# Designing a nanobody against the putative regulatory protein E3J21_08740

The target, E3J21_08740 from Chloroflexota (possibly a single domain of it): MKAELLHIGFGGAIAANRILAVVSPDSAPIRRLIRQAKEKGLAIDMTRGRKAKAAIFLDSGHIALAALQPETIVGRLRQQHERFES

The starting nanobody: QVQLQESGGGLVMTGGSLRLSCAVSGRISPNYLFAWFRQAPGKEREFVSGMFWAVGNTYSADSVKDRFTISRDKTKNTVYLQMNSLKPEDTAVYYCAAQNVLLSSNLDDAKDFDYWGQGTQVTVSS

This is the structural model for those sequences.
């Protein structure tokens, strides 16, 4: 199966079909999930040193951190889905 | 859209255990997050434990994290809450809830959950 890449800024990309959720990293339960992922080696820092604005949950159990707003990432996902379906 | 039905509540002594079940009907998307909430008389509904359906990552409120475990059986489309070392303060109506988490600010806020069961009573006696 050919994976469609979702570009998340600064040269980073993620396979769009692997994304389960895109959330703000600011709430306590999400911060705890990110910490747990870091402890297990399952966190992927894609911020290039900028402040993380989104946490992207993947079907592999990894959490990617991105410097784009969650709404921007979700908007790009929906745009890809519409093109793929039409 | 899904429909949720809780079961397994009842009366149990302090220190005892119960397992709650939440039968899920309808189409479950990989993006769904399932959670248990509880509501004691005169109190607001509070978050207990949550889980991503696809990968099984879990998180729990601090008050229950060492005693309660959320899980699921994908072949039965069922979510569970295993409750151990029960205390009188755990007495409440327990609700199963679901949200599609593709975009969410919080994973533990009841207002972000779109689907709710009717609840099952858990009573812990001294």
């Amino acid at each position: 199966m050919k994976a469609e890449l979702l570009h998340i800024g600064f040269g980073g990309a993620i396979a769009a079909n692997r994304i389960l959720a895109v959330v703000s990293p600011d709430s306590a339960p999400i911060r705890r999930l990110i910490r747990q992922a870091k402890e297990k080696g399952l966190a992927i820092d894609m911020t290039r040193g900028r402040k993380a604005k989104a946490a992207i949950f993947l079907d592999s159990g990894h959490i990617a951190l991105a410097a784009l707003q969650p709404e921007t990432i979700v908007g790009r996902l929906r745009q890809q889905h519409e093109r793929f379906e039409s | 859209q899904v429909q949720l039905q809780e079961s397994g509540g009842g009366l149990v002594m302090t220190g005892g255990s119960l397992r709650l079940s939440c039968a899920v009907s309808g189409r479950i998307s990989p993006n769904y997050l399932f959670a248990w909430f509880r509501q004691a008389p005169g109190k607001e509904r509070e978050f207990v434990s949550g889980m991503f359906w696809a990968v099984g990552n879990t998180y729990s409120a601090d008050s229950v994290k060492d005693r309660f475990t959320i899980s699921r059986d994908k072949t039965k489309n069922t979510v569970y809450l295993q409750m151990n070392s029960l205390k009188p303060e755990d007495t409440a109506v327990y609700y199963c809830a679901a949200q599609n988490v593709l975009l969410s600010s919080n994973l533990d806020d009841a207002k972000d959950f779109d689907y709710w069961g009717q609840g099952t009573q858990v009573t812990v006696s001294s």

The site spans target strands carrying Leu20, Ala21, Val22, Val23 and Phe57, a loop carrying Asp59, and helices that include Pro29, Ile30 and Leu33. The binder meets it with its CDR1, CDR2 and CDR3 loops.

Numbering is sequential along each chain and follows no antibody scheme. Every substitution is made in the binder, on the running best. All structures and outcomes here are computational estimates rather than measurements.

## Step 1: Asn57 to Phe

Q: What is the expected effect of Asn57 to Phe relative to the starting design?

A: Binding likely improves, and the substitution is kept. In CDR2, Asn57 only grazes target Gly61, whereas the new ring rests against target Phe57, Gly61 and Ile63. Covering this hydrophobic patch probably supplies the gain.

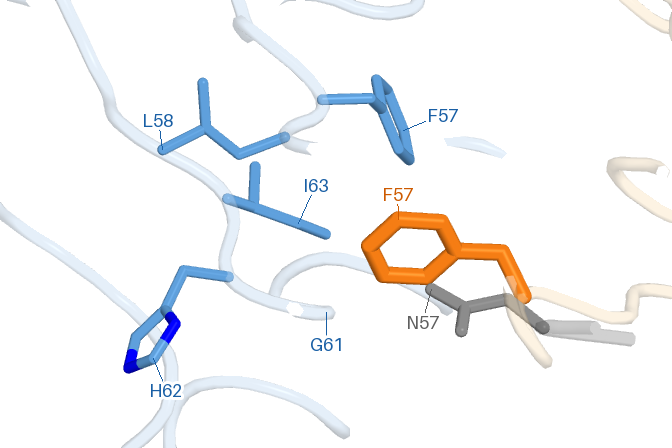
Asn57 to Phe, with the old side chain gray, the new one orange, and target residues including Phe57, Gly61 and Ile63 blue. Each close-up shows one of several predicted models, with close polar atoms joined by dashes; the text counts only contacts that most of the models share.

## Step 2: Phe57 to Ala and Leu107 to Phe

Q: What's the verdict on Phe57 to Ala together with Leu107 to Phe?

A: Unfavorable: predicted binding weakens, and both are dropped. Binder Phe57 loses its ring, and CDR3's Leu107, which lay against target Val23 and Ile30, grows bulkier. Neither new side chain can be placed reliably, and the blame cannot be divided.

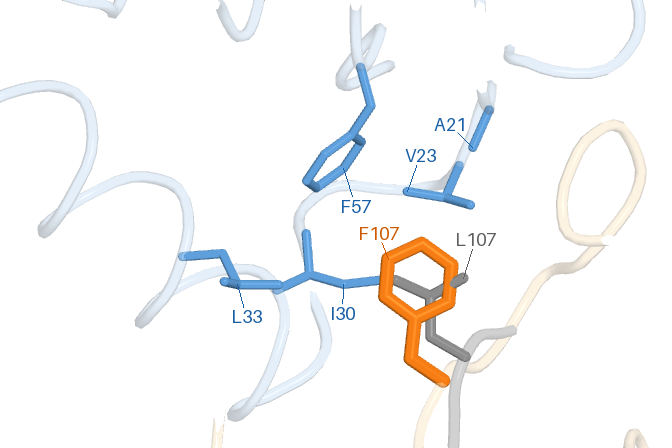
Leu107 to Phe near target Val23, Ile30 and Leu33.

## Step 3: Val101 to Phe

Q: What does Val101 to Phe do to affinity?

A: It lowers predicted affinity, so valine stays. In CDR3, Val101 sits against target Ala21, while phenylalanine reaches target Val74 instead. The ring may be too large for the original spot.

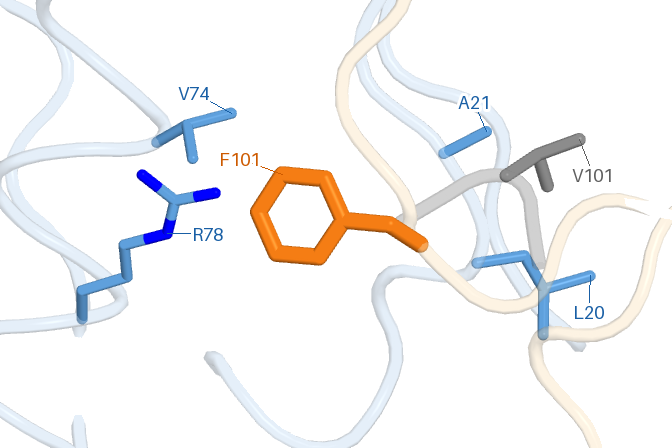
Val101 to Phe with target Ala21 and Val74.

## Step 4: Pro30 to Arg

Q: Is binding preserved, improved or reduced following Pro30 to Arg?

A: Improved, by prediction, and Arg30 is carried forward. The CDR1 proline only brushes target Leu20. Arginine lies against it, hydrogen bonds to the backbone of target Asn17 and Ile19, and forms a salt bridge with target Asp59. Its reach and positive charge seem to suit this polar spot. Binder Leu102 also gains contact with target Leu77.

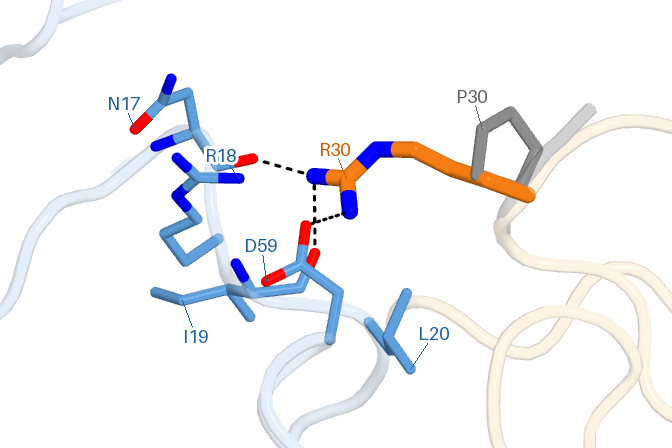
Pro30 to Arg with target Asn17, Ile19, Leu20 and Asp59.

## Step 5: Val55 to Ala

Q: How should Val55 to Ala rank against the running best?

A: Above it in computed binding, so alanine is adopted. In CDR2, valine touches target Leu20 and Asp59, while alanine keeps only Asp59. Binder Arg30 also leaves target Leu20. These lost contacts do not explain the improvement.

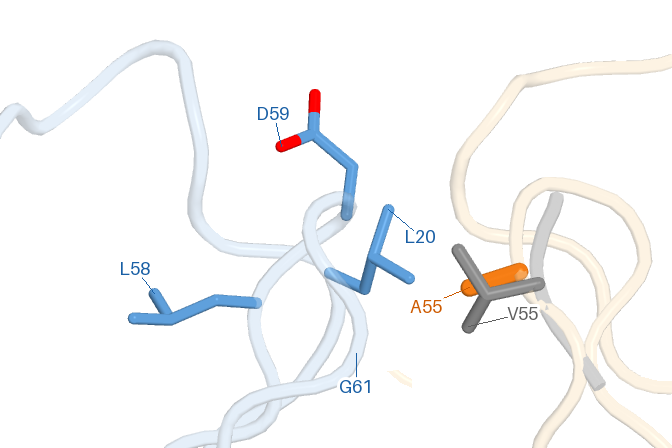
Val55 to Ala beside target Leu20 and Asp59.

## Step 6: Asp108 to Asn

Q: True or false: Asp108 to Asn would boost affinity?

A: False; predicted affinity stays level, and Asp108 remains. Either side chain at this CDR3 position leans on target Pro29, which suggests that the negative charge matters little.

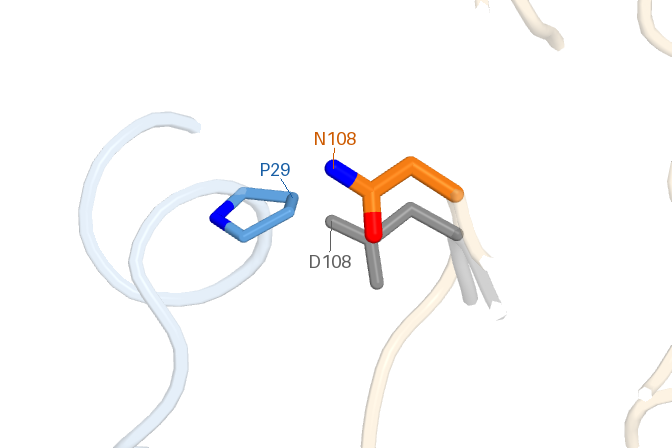
Asp108 to Asn beside target Pro29.

## Step 7: Phe52 to Met

Q: What outcome should we expect from Phe52 to Met?

A: Binding is likely comparable, and the running best stands. In CDR2, Phe52 contacts target Leu20, Ala21 and Phe57. Methionine retains only target Phe57, while binder Arg30 regains target Leu20. A flexible hydrophobic chain appears to be an adequate substitute for the ring.

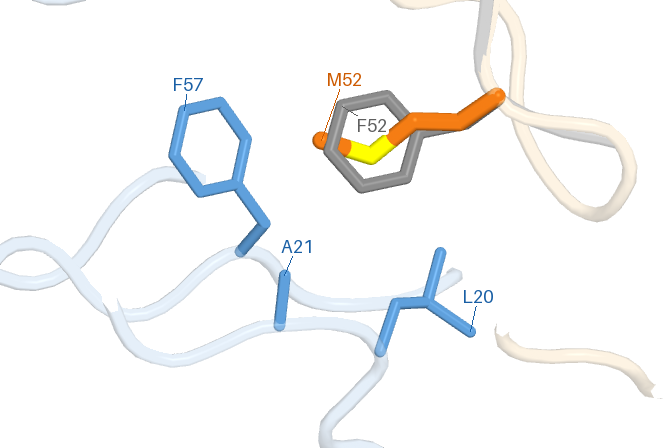
Phe52 to Met with target Leu20, Ala21 and Phe57.

## Step 8: Val101 to Glu

Q: What's the binding verdict on Val101 to Glu?

A: Indifferent: no real change is predicted, so valine stays. Glutamate leaves target Ala21 and only skims target Arg78, without forming a salt bridge. Binder Arg30 gains contact with target Arg18, while binder Asn31 loses its hydrogen bond to the backbone of target Leu20. These shifts may roughly cancel.

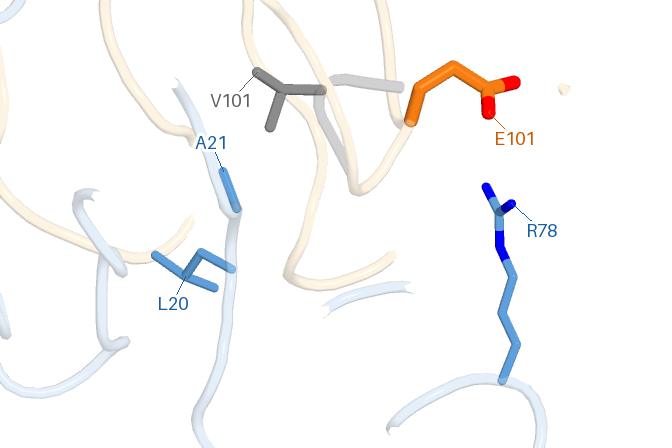
Val101 to Glu with target Leu20, Ala21 and Arg78.

## Step 9: Val101 to Met

Q: What does Val101 to Met do to affinity?

A: It leaves modelled affinity about the same and is not kept. Methionine holds valine's contact with target Ala21 and adds target Leu20, but binder Phe52 loses its own contact with Ala21. The two binder residues may be competing for the same surface.

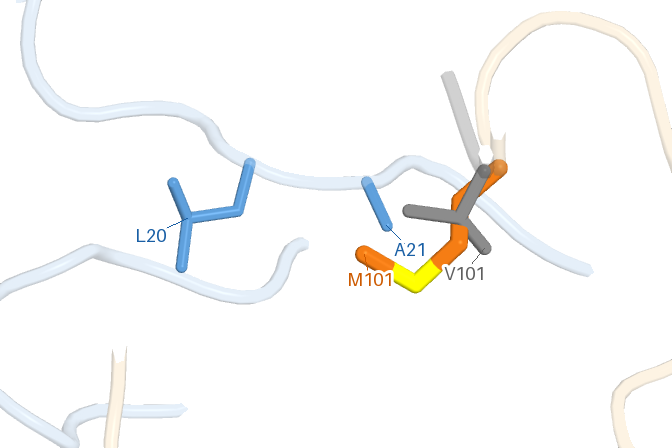
Val101 to Met beside target Leu20 and Ala21.

## Step 10: Phe52 to Gln

Q: Does Phe52 to Gln preserve, improve or reduce binding?

A: It reduces predicted binding and is discarded. Glutamine still reaches target Leu20 and Phe57, but not Ala21. Despite some new contacts elsewhere, binder Tyr59 loses target Leu33 and binder Val101 loses target Ala21. Since the similarly sized methionine is tolerated, the likely cost is placing a polar amide on a hydrophobic surface.

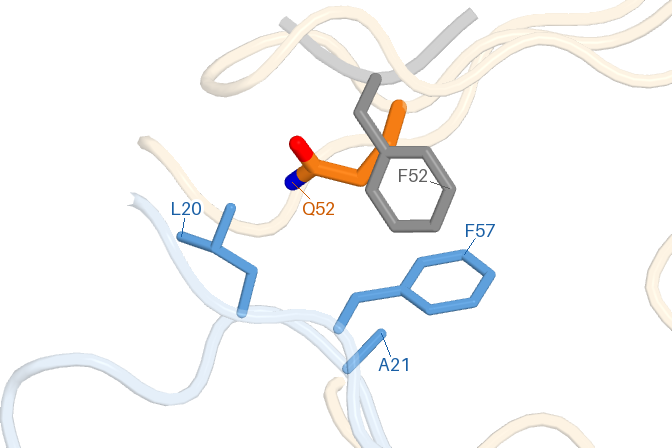
Phe52 to Gln with target Leu20, Ala21 and Phe57.

## Step 11: Ala55 to Asn and Thr58 to Ile

Q: Where does Ala55 to Asn plus Thr58 to Ile rank against the running best?

A: Below it in predicted binding, so neither CDR2 substitution is kept. Where alanine simply touches target Asp59, asparagine hydrogen bonds to its backbone and meets target Leu20. Thr58 grazes target Leu33 and Gln36, but isoleucine finds no lasting partner. Binder Phe57 trades target Gly61 and Ile63 for Leu33, and binder Tyr59 loses target Pro29. This rearrangement may be the cost, and either substitution could cause it.

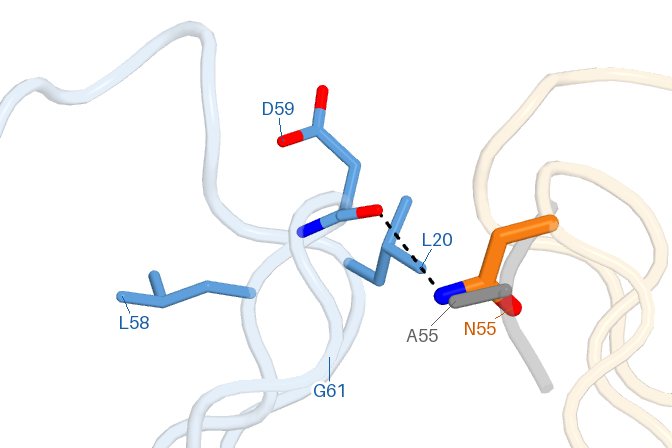
Ala55 to Asn near target Leu20, Asp59 and Gly61.

## Step 12: Leu107 to Ile

Q: True or false: Leu107 to Ile would raise affinity?

A: False; computed affinity holds level, and leucine stays. Isoleucine keeps the contact with target Ile30 and adds target Pro29, while binder Arg30 regains target Leu20. Extra contacts do not necessarily make a better design.

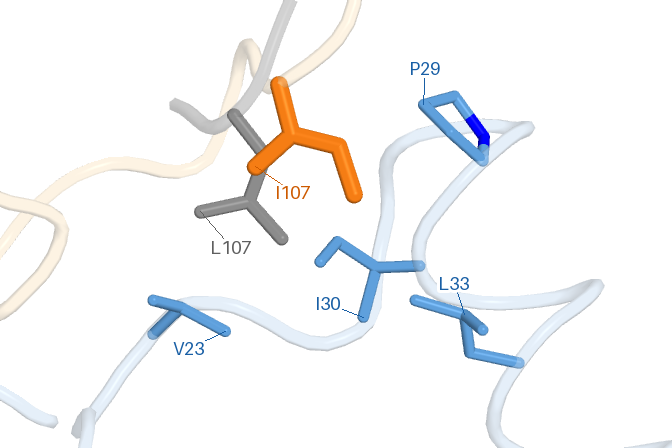
Leu107 to Ile with target Pro29 and Ile30.

## Step 13: Ser104 to Gly

Q: How is Ser104 to Gly expected to compare with the running best?

A: Binding likely improves, and glycine is carried forward. In CDR3, serine makes only glancing contact with target Val22 and Val23. Glycine forms a backbone-to-backbone hydrogen bond with target Val22, and binder Asn106 comes to rest on target Ser27. Lacking a side chain, glycine probably lets the loop settle against the target strand.

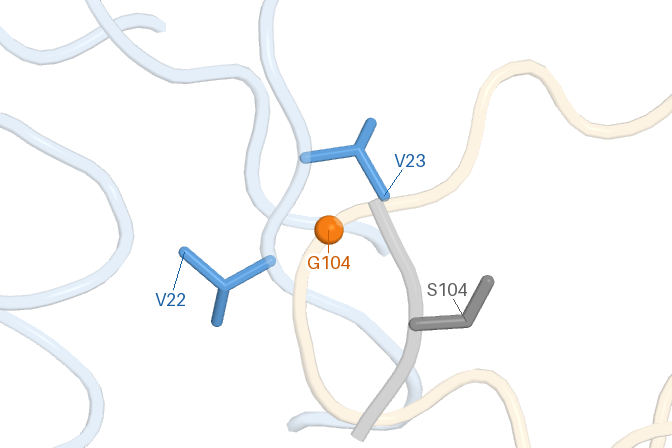
Ser104 to Gly beside target Val22 and Val23.

## Step 14: Leu107 to Trp

Q: What's the verdict on Leu107 to Trp?

A: Unfavorable: predicted binding is weaker, so leucine stays. Leucine touches only target Ile30, while tryptophan spreads over target Ala21, Val23, Ile30, Leu33 and Phe57. However, binder Leu102 and Gly104 lose their backbone hydrogen bonds with target Val22, and binder Leu103 loses target Pro70. In this setting, the large ring seems to pry CDR3 off the strand.

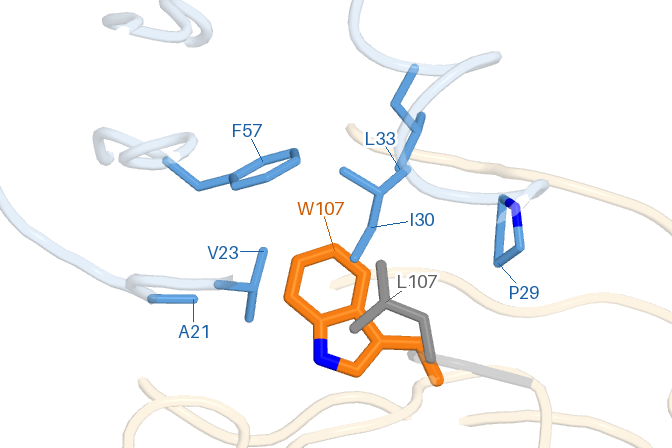
Leu107 to Trp among target Ala21, Val23, Ile30, Leu33 and Phe57.

## Step 15: Phe57 to Gln

Q: What does Phe57 to Gln do to affinity?

A: It lowers predicted affinity sharply and is rejected. The ring's packing against target Phe57, Gly61 and Ile63 gives way to faint contacts. Binder Phe52 also loses target Leu20 and Ala21, and binder Asn106 loses target Ser27. The ring probably both covers its own patch and steadies the surrounding interface.

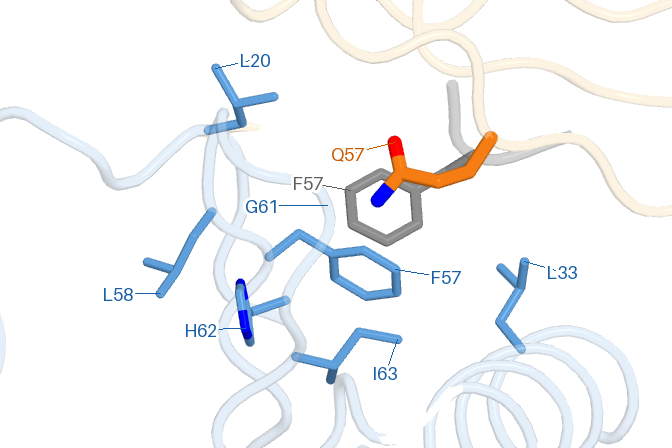
Phe57 to Gln with target Leu33, Phe57, Gly61 and Ile63.

## Step 16: Leu107 to Ile

Q: With binder Gly104 now present, is binding preserved, improved or reduced by Leu107 to Ile?

A: Preserved, according to the prediction, and leucine remains. Isoleucine again touches target Pro29 as well as Ile30, while binder Asn106 loses target Ser27. The two similar side chains look interchangeable here.

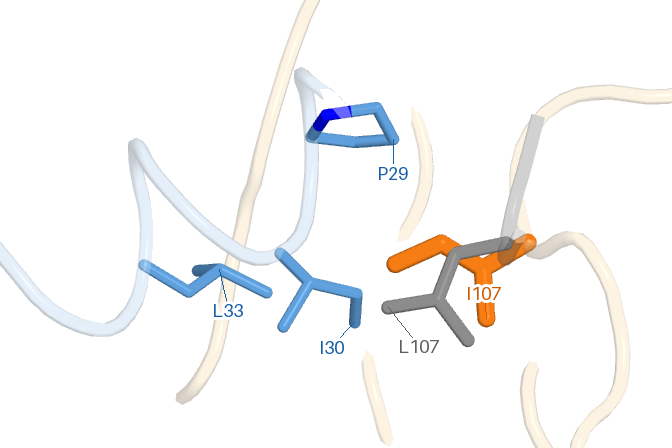
Leu107 to Ile near target Pro29, Ile30 and Leu33.

## Step 17: Arg30 to Glu

Q: How should Arg30 to Glu rank against the running best?

A: Below it in expected binding, so arginine stays. Glutamate merely brushes target Leu20, giving up the salt bridge with target Asp59 and the hydrogen bonds to target Asn17 and Ile19. A likely reason is that it shares aspartate's negative charge and cannot donate hydrogen bonds as arginine does.

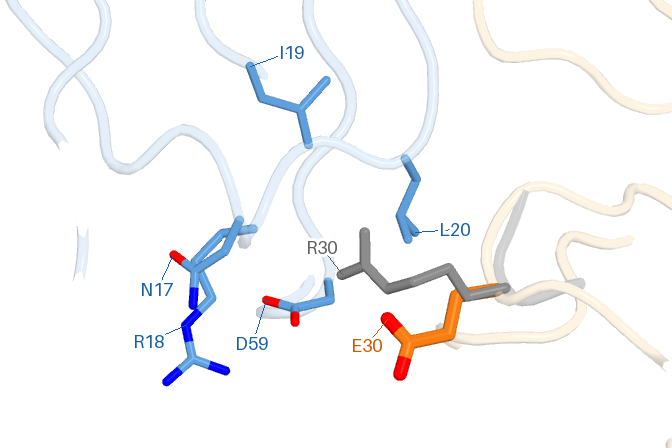
Arg30 to Glu with target Asn17, Ile19, Leu20 and Asp59.

## Step 18: Phe52 to Met and Leu107 to Trp

Q: True or false: Phe52 to Met combined with Leu107 to Trp would boost affinity?

A: True; predicted affinity rises, and both are kept. Met52 holds target Leu20 and Phe57 but releases Ala21. Trp107 extends from target Ile30 to Ala21, Val23, Leu33 and Phe57. Binder Asn106 loses target Ser27, yet the backbone bonds to target Val22 survive.

Methionine alone is neutral in step 7, on an earlier design, and tryptophan alone is harmful in step 14. A plausible reading is that removing the ring at binder position 52 makes room for tryptophan without displacing CDR3.

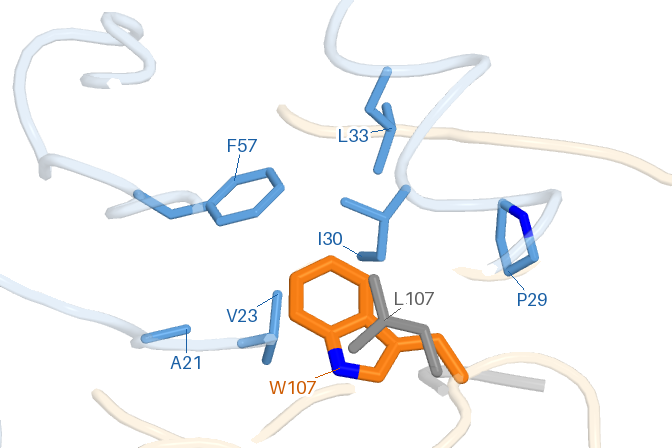
Leu107 to Trp with target Ala21, Val23, Ile30, Leu33 and Phe57.

## The resulting design

The overall best comes from step 18: QVQLQESGGGLVMTGGSLRLSCAVSGRISRNYLFAWFRQAPGKEREFVSGMMWAAGFTYSADSVKDRFTISRDKTKNTVYLQMNSLKPEDTAVYYCAAQNVLLGSNWDDAKDFDYWGQGTQVTVSS

It carries Pro30 to Arg, Phe52 to Met, Val55 to Ala, Asn57 to Phe, Ser104 to Gly and Leu107 to Trp. Its predicted binding is far better than the starting design's, and its interface is modelled with confidence.

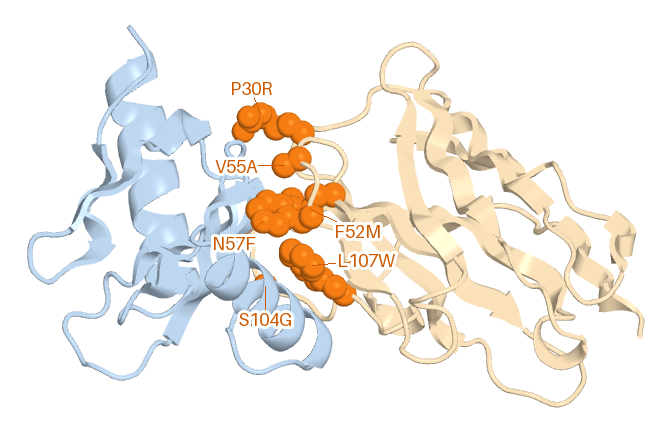
The whole final complex, with the target pale blue, the binder pale orange, and side chains that differ from the start as orange spheres.

## What this target wants from a binder

The predictions favor hydrophobic cover for the target's strands. Binder position 57 does best with an aromatic ring against target Phe57, Gly61 and Ile63. Position 52 prefers a nonpolar side chain, and position 107 accepts leucine or isoleucine, with tryptophan favored only alongside Met52.

Around this core, they favor binder Arg30 opposite target Asp59, a small alanine at 55, and Gly104, which joins binder Leu102 in backbone bonding to target Val22. Binder positions 101 and 108 tolerate some change without any gain. The final model also has binder Asn31 bonded to target Leu20, binder Tyr59 on target Pro29 and Leu33, binder Ser60 and Asp62 engaging target Arg32, and binder Leu103 on target Pro70, Glu71 and Val74, though no step tests these directly.

The predictions argue against glutamine at binder position 52 or 57, a negative charge at 30, phenylalanine at 101, and added bulk that costs CDR3 its backbone bonds with the target.